Target, an MxaD family protein from Streptomyces: MHPRTIERSTVLAAGPDEVWAVIGGFGGLATWHPHVPPATLEHEADPETPGTVRVFALDGRVVARERLLAREPGTRSYRYALLDPPALPVAGYEATLAVHPHPDGAEVRWSAVYRAPDELVPQVEAVFGDGTYAAGLDALRARFPDDPGRTTR

Starting design, a 64-residue minibinder: METPEEKLERVKRKIAPETSPGLRRGLEGLATILIARGNDEALEKLEEAAAKGDPHAVFYVYLI

Predicted complex (target, then binder):
Amino acid sequence: MHPRTIERSTVLAAGPDEVWAVIGGFGGLATWHPHVPPATLEHEADPETPGTVRVFALDGRVVARERLLAREPGTRSYRYALLDPPALPVAGYEATLAVHPHPDGAEVRWSAVYRAPDELVPQVEAVFGDGTYAAGLDALRARFPDDPGRTTR
Amino acid sequence: METPEEKLERVKRKIAPETSPGLRRGLEGLATILIARGNDEALEKLEEAAAKGDPHAVFYVYLI
Repeated sequence: MHPRTIERSTVLAAGPDEVWAVIGGFGGLATWHPHVPPATLEHEADPETPGTVRVFALDGRVVARERLLAREPGTRSYRYALLDPPALPVAGYEATLAVHPHPDGAEVRWSAVYRAPDELVPQVEAVFGDGTYAAGLDALRARFPDDPGRTTR
Repeated sequence: METPEEKLERVKRKIAPETSPGLRRGLEGLATILIARGNDEALEKLEEAAAKGDPHAVFYVYLI
């Protein structure tokens, strides 16, 4: 299995700090992402401390666990690992959510590195890249809409 | 007996029309994997959640 990457990004008509205030909380993904169930933190840990695990549950059952690996509020990013293999045959799955300054506002970049069999890479890309990352970024674009009638100056 | 292509088309037809483009692509990718692996139980659960427009449909695979 070879190392693979996923990346999705969008530019939002809002400043980086405003966007980070919405998306930068490790425990708050469901507050802005329409397709992620609410998370709890294992052992009621601090959502800003590396090592903290967010737990997603559906119908009273745990469906995913993710560990915060690093959080850098100064550069508006956090990185996390997927714990417990999902039904998908992925290994070593780590993702980063980041907000960068951009001339038109802010760029949000959601990326991952992982390993999987070559024949499954397109489907892994569709599930995580499109079903999670692009879908969440589209929801952010709806929250921070561009106004095509506005003159940019 | 349904071919893999016929199974995928059945799933695609059942996905609720209001499903966001990203979630639709994610559900189709997951269905493709489940069909290839012969996991009919997970595929049935995915179909049911997707037809109802469950915003969390992609997570149902973890419950089996």

The site on the target spans a helical stretch from L120 to D138, loops around H35 and A87, and strands carrying F56, L58, R61 and V63. The binder's helix 2 lies mainly along the helical stretch, while helix 4 and its flanking loops meet the target's loops and strands.

All structures and binding outcomes here are computational estimates, and none has been measured. Each mutant is made from and compared with the baseline, the best design so far.

## I33T and F59I

After I33T and F59I, predicted affinity is far lower. In helix 2, T33 keeps target L88 but trades Q123 for A87. In helix 4, I59 still meets target P37 and V63 and adds F56, while binder K45 comes near the like-charged target R61. Smaller side chains and repulsion may both contribute.

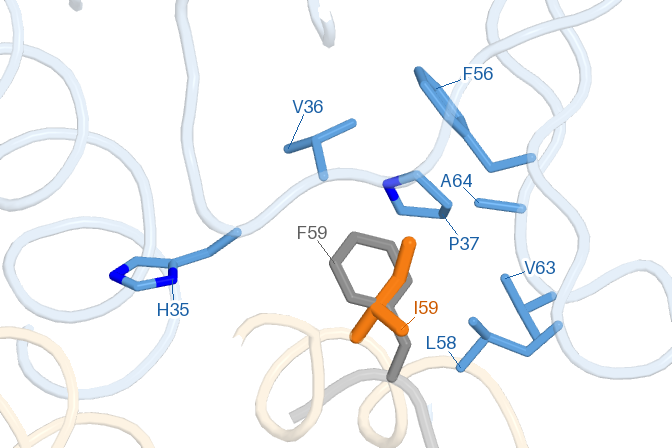
F59I near target P37, F56 and V63, with the old side chain gray, the new one orange and target residues blue. Here and below, any dashes link polar atoms that lie close in one sampled model; only those that persist from model to model count as bonds in the text.

## G26Y and L63N

The G26Y/L63N mutant probably binds much less strongly, and it cannot be reliably placed on the target. In the baseline, G26 of helix 2 grazes target A126, V127 and G131, and loop residue L63 rests against target L58, R61 and V63. Tyrosine may crowd the first patch, and polar asparagine may suit the second poorly.

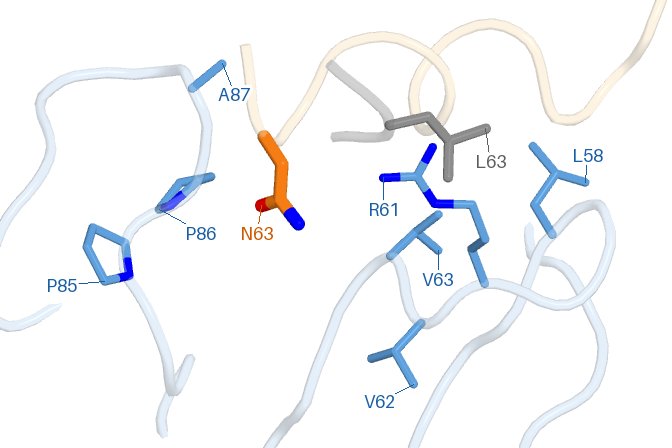
L63N, laid onto the earlier design's pose, near target L58, R61 and V63.

## L30H and F59K

Following L30H and F59K, the target is expected to be bound worse than by the baseline. H30 in helix 2 settles against target V127, while K59 leaves target P37 and V63 for L58. Binder H56, Y60 and L63 also lose packing, suggesting that a charge disturbs this nonpolar cluster, though H30 may share the blame.

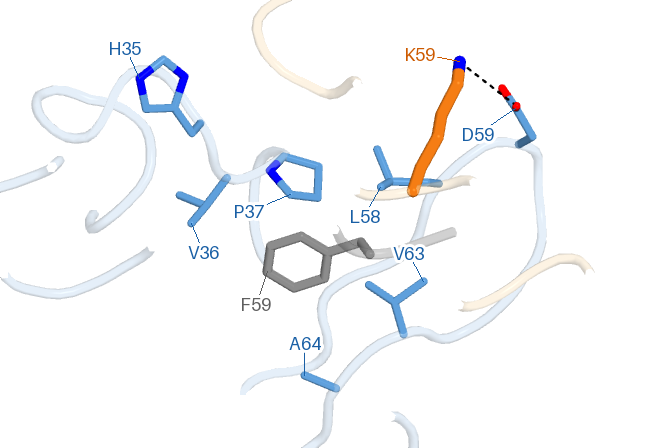
F59K near target P37, L58 and V63.

## G22N

Judged against the baseline, G22N confers greatly improved predicted binding and is carried forward. In helix 2, glycine's backbone hydrogen bond with target G131 gives way to packing against target A134 and A135 and a hydrogen bond to D138. Asparagine's amide seems well placed to donate to that carboxylate. Binder F59 also picks up target V36.

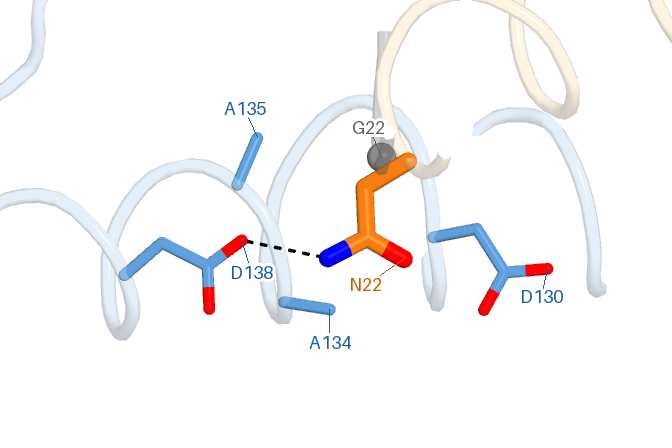
G22N near target A134, A135 and D138.

## N22M

The binder is altered by N22M, and its modelled grip is thereby loosened. Methionine covers target A134, A135 and D138 but gives up the hydrogen bond to D138. That bond apparently outweighs the extra packing, including that of binder F59 on target F56 and binder Y62 on target A64.

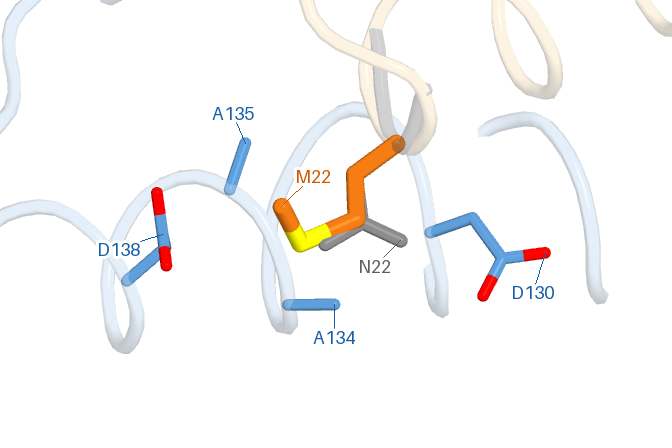
N22M near target A134, A135 and D138.

## G26A and F59L

After G26A and F59L, computed affinity is lower. A26 makes the same light contacts as glycine, while L59 keeps target P37, L58 and V63 but loses V36. Binder N22 shifts from target A135 to D130, and binder L23 leaves target H35. The added methyl may nudge helix 2, or leucine may fill its patch less well than a ring.

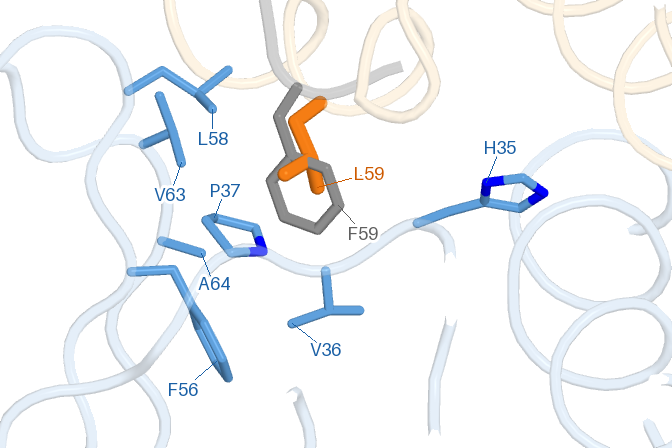
F59L near target V36, P37, L58 and V63.

## N22E and P55I

The N22E/P55I mutant probably binds far less strongly. E22 still lies on target A134 and A135, but sets a negative charge beside target D138 in place of the hydrogen bond. Loop residue I55 keeps the backbone hydrogen bond to target H35 and adds packing there. Repulsion is the likelier cause, although the substitutions are not separated.

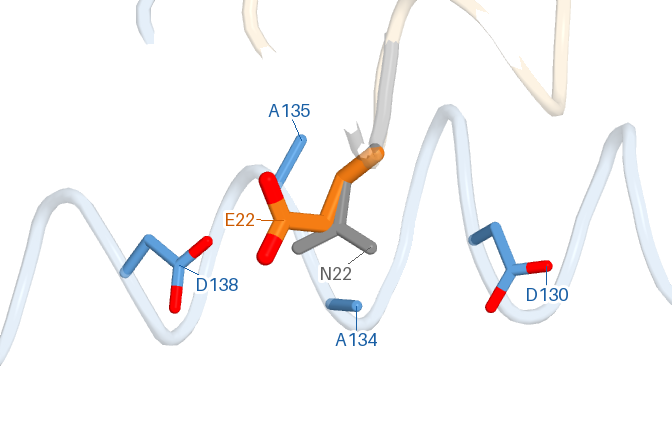
N22E near target A134, A135 and D138.

## L23K and L30D

Following L23K and L30D, the target is predicted to be held less well than by the baseline. Both put charges in place of helix 2 leucines. K23 stays against target H35, while D30 brushes target V127 and no longer reaches L88. Shielding a carboxylate from water there is plausibly costly. Binder I33, H56 and Y62 lose contacts, though Y60 and Y62 make new ones.

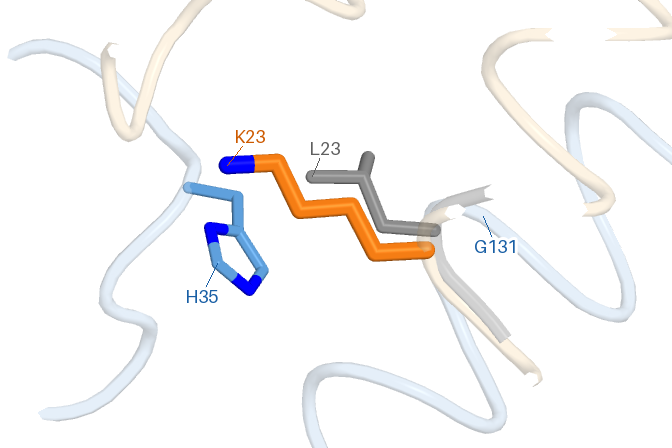
L23K near target H35 and G131.

## N22Y and Y60L

Relative to the baseline, N22Y with Y60L confers diminished predicted binding. Y22 lies across target A134, A135 and D138 without asparagine's hydrogen bond, much as methionine does. In helix 4, L60 only skims target L58, which tyrosine packs against. Either loss could matter.

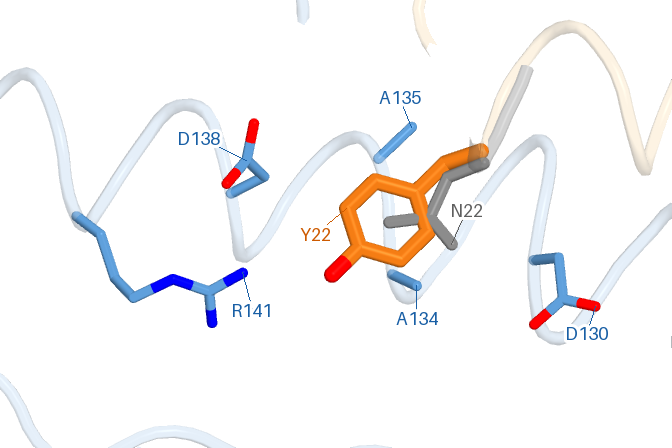
N22Y near target A134, A135, D138 and R141.

## V58L and I64H

The binder is altered by V58L and I64H. Its predicted grip is thereby tightened, and both are carried forward. In helix 4, V58 only grazes target V127, whereas the longer leucine reaches target G131, plausibly filling space that a glycine leaves open. The binder's last residue swaps a faint contact with target R61 for one with A87, so its contribution is unclear.

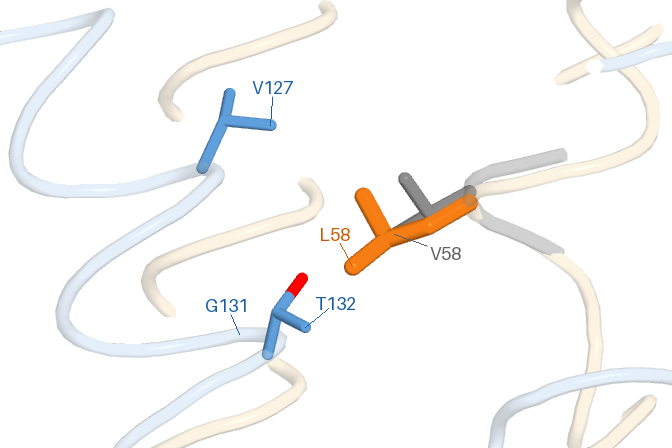
V58L near target V127, G131 and T132.

## R25M and K45R

After R25M and K45R, predicted affinity is about the same, and the baseline stands. M25 in helix 2 loses the salt bridge to target D130 but still packs there, suggesting that the charge pair adds little. In helix 3, K45 is only just in reach of target R61, and R45 makes no consistent contact.

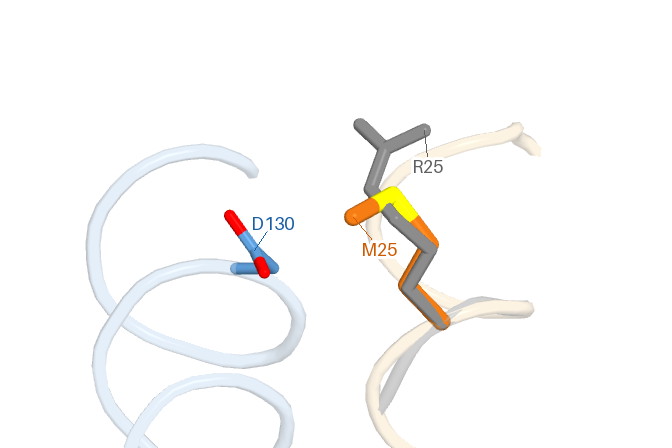
R25M beside target D130.

## R37L and Y60S

The R37L/Y60S mutant is predicted to bind more strongly and becomes the baseline. Y60 packs against target L58 and hydrogen-bonds to target D59, whereas S60 makes a backbone hydrogen bond to target R61. Binder L63 gains target A64 and P86, and binder I33 gains target V124, though binder Y62 leaves target V63. The smaller serine may let the binder settle differently. L37 in helix 2 stays peripheral, near target A87, but may also contribute.

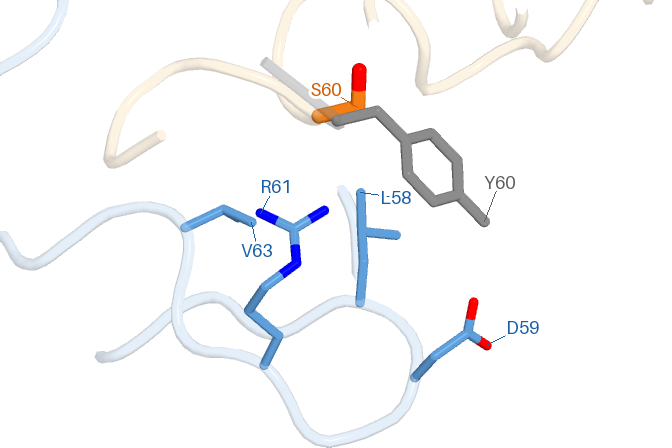
Y60S near target L58, D59 and R61.

## G26Y and S60Y

Following G26Y and S60Y, the target is expected to be bound far worse than by the baseline. Y26 presses on target V127 and G131, and Y60 returns to target L58 at the cost of the bond to R61. Binder P55 loses its hydrogen bond to target H35, and binder I33 slides from target P89 and V124 to L88. Bulk at position 26 may wedge the surfaces apart, adding to any cost of restoring Y60.

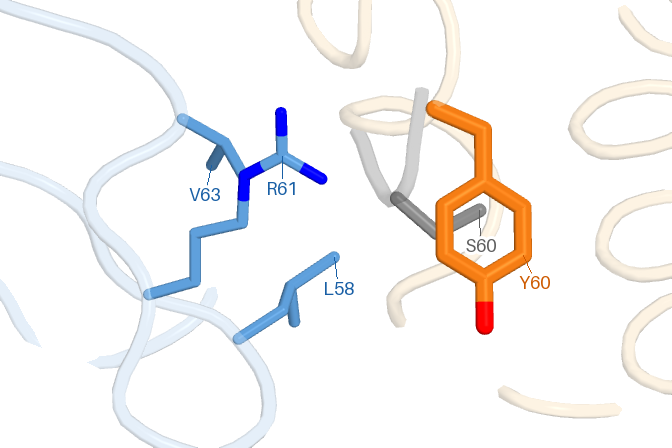
S60Y near target L58, R61 and V63.

## L30A and V61S

Judged against the baseline, L30A with V61S confers essentially no change in computed binding, and neither is kept. Both positions touch the target only lightly before and after, 30 at target V127 and 61, in helix 4, at target A87. Contacts gained and lost elsewhere appear to balance.

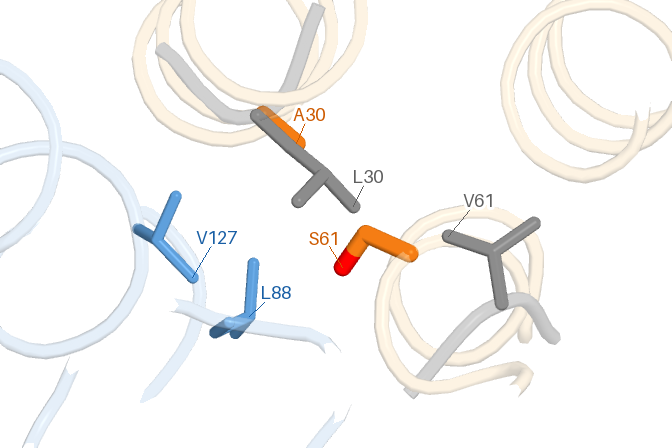
V61S and L30A near target L88 and V127.

## G26L and V61L

G26L and V61L together loosen the binder's modelled grip. L26 lies against target V127 and G131, while L61 has no lasting contact. Binder L58 loses target G131, and binder P55 and S60 lose their backbone hydrogen bonds to the target. This again suggests crowding at position 26, though L61 may play a part.

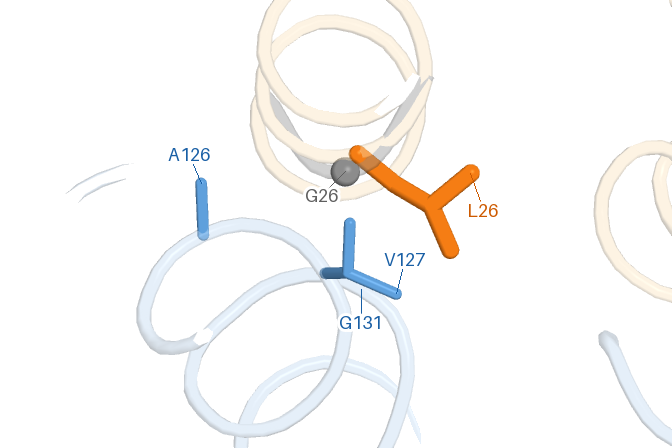
G26L near target A126, V127 and G131.

## G29W and F59V

After G29W and F59V, predicted affinity is far lower, and no dependable bound arrangement emerges. In the baseline, G29 of helix 2 sits just off target Q123, A126 and V127, probably leaving little room for tryptophan. Valine is also unlikely to span target V36, P37, F56, V63 and A64 as F59 does.

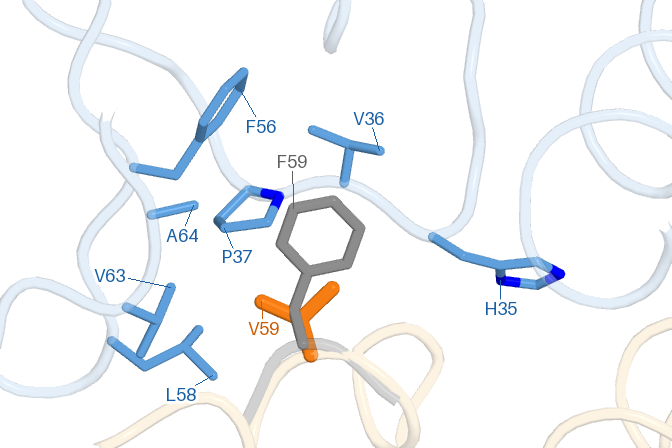
F59V near target V36, P37, F56, V63 and A64.

## H56Y and Y62F

The H56Y/Y62F mutant probably binds about as strongly, so the baseline stays. In the loops flanking helix 4, Y56 adds target H35 and V36 to histidine's contacts, and F62 spreads from target L88 onto V63, P86 and A87. The backbone hydrogen bonds to target A87 and R61 disappear, along with some packing by binder L63, which may cancel the gains.

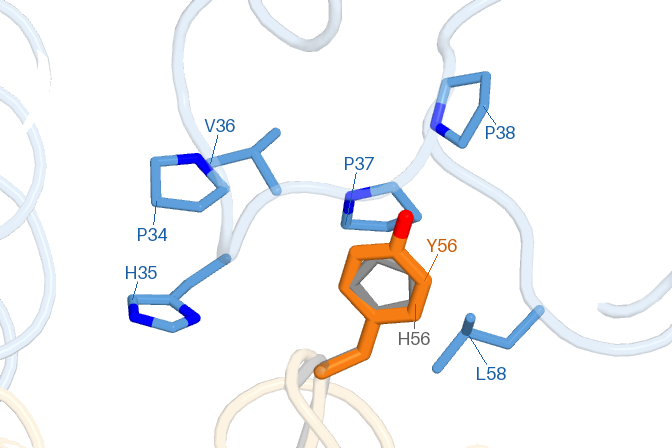
H56Y near target H35, V36, P37 and L58.

## The final design

The best design carries G22N, R37L, V58L, Y60S and I64H. It is predicted to bind far better than the start, with a confidently modelled interface.

Final sequence: METPEEKLERVKRKIAPETSPNLRRGLEGLATILIALGNDEALEKLEEAAAKGDPHALFSVYLH

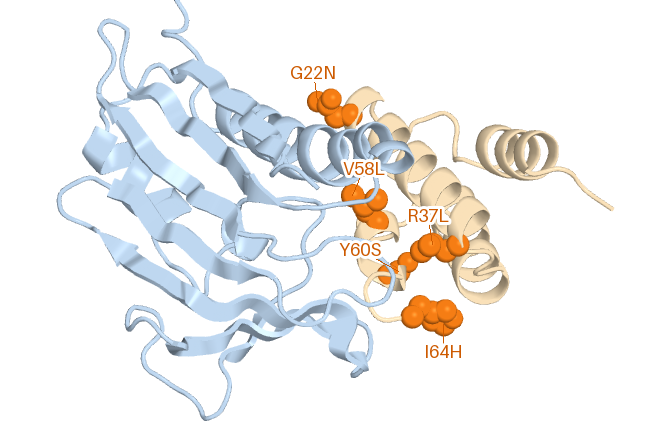
The final complex, with the target pale blue, the binder pale orange and side chains that differ from the start as orange spheres.

## What this target wants

On the binder's helix 2, the predictions most clearly favor asparagine at 22, hydrogen-bonded to target D138. Glycine, methionine and, in paired substitutions, tyrosine and glutamate all fare worse. The remaining preferences rest on paired substitutions: glycine at 26 and 29, where the target's helix passes close, leucine at 23 against target H35, and isoleucine at 33 against target P89, Q123 and V124.

On helix 4, they favor phenylalanine at 59 for the nonpolar patch around target P37 and V63, leucine at 58 against target V127 and G131, and a small serine at 60 beside target R61. In the flanking loops, the best design keeps rings at 56 and 62 and leucine at 63. The salt bridge from binder R25 looks dispensable, and binder positions 30 and 61 accept small residues.

The binder changes to avoid, on these predictions, are a negative charge at 22, added bulk at 26 or 29, histidine or aspartate at 30, and a smaller or charged side chain at 59.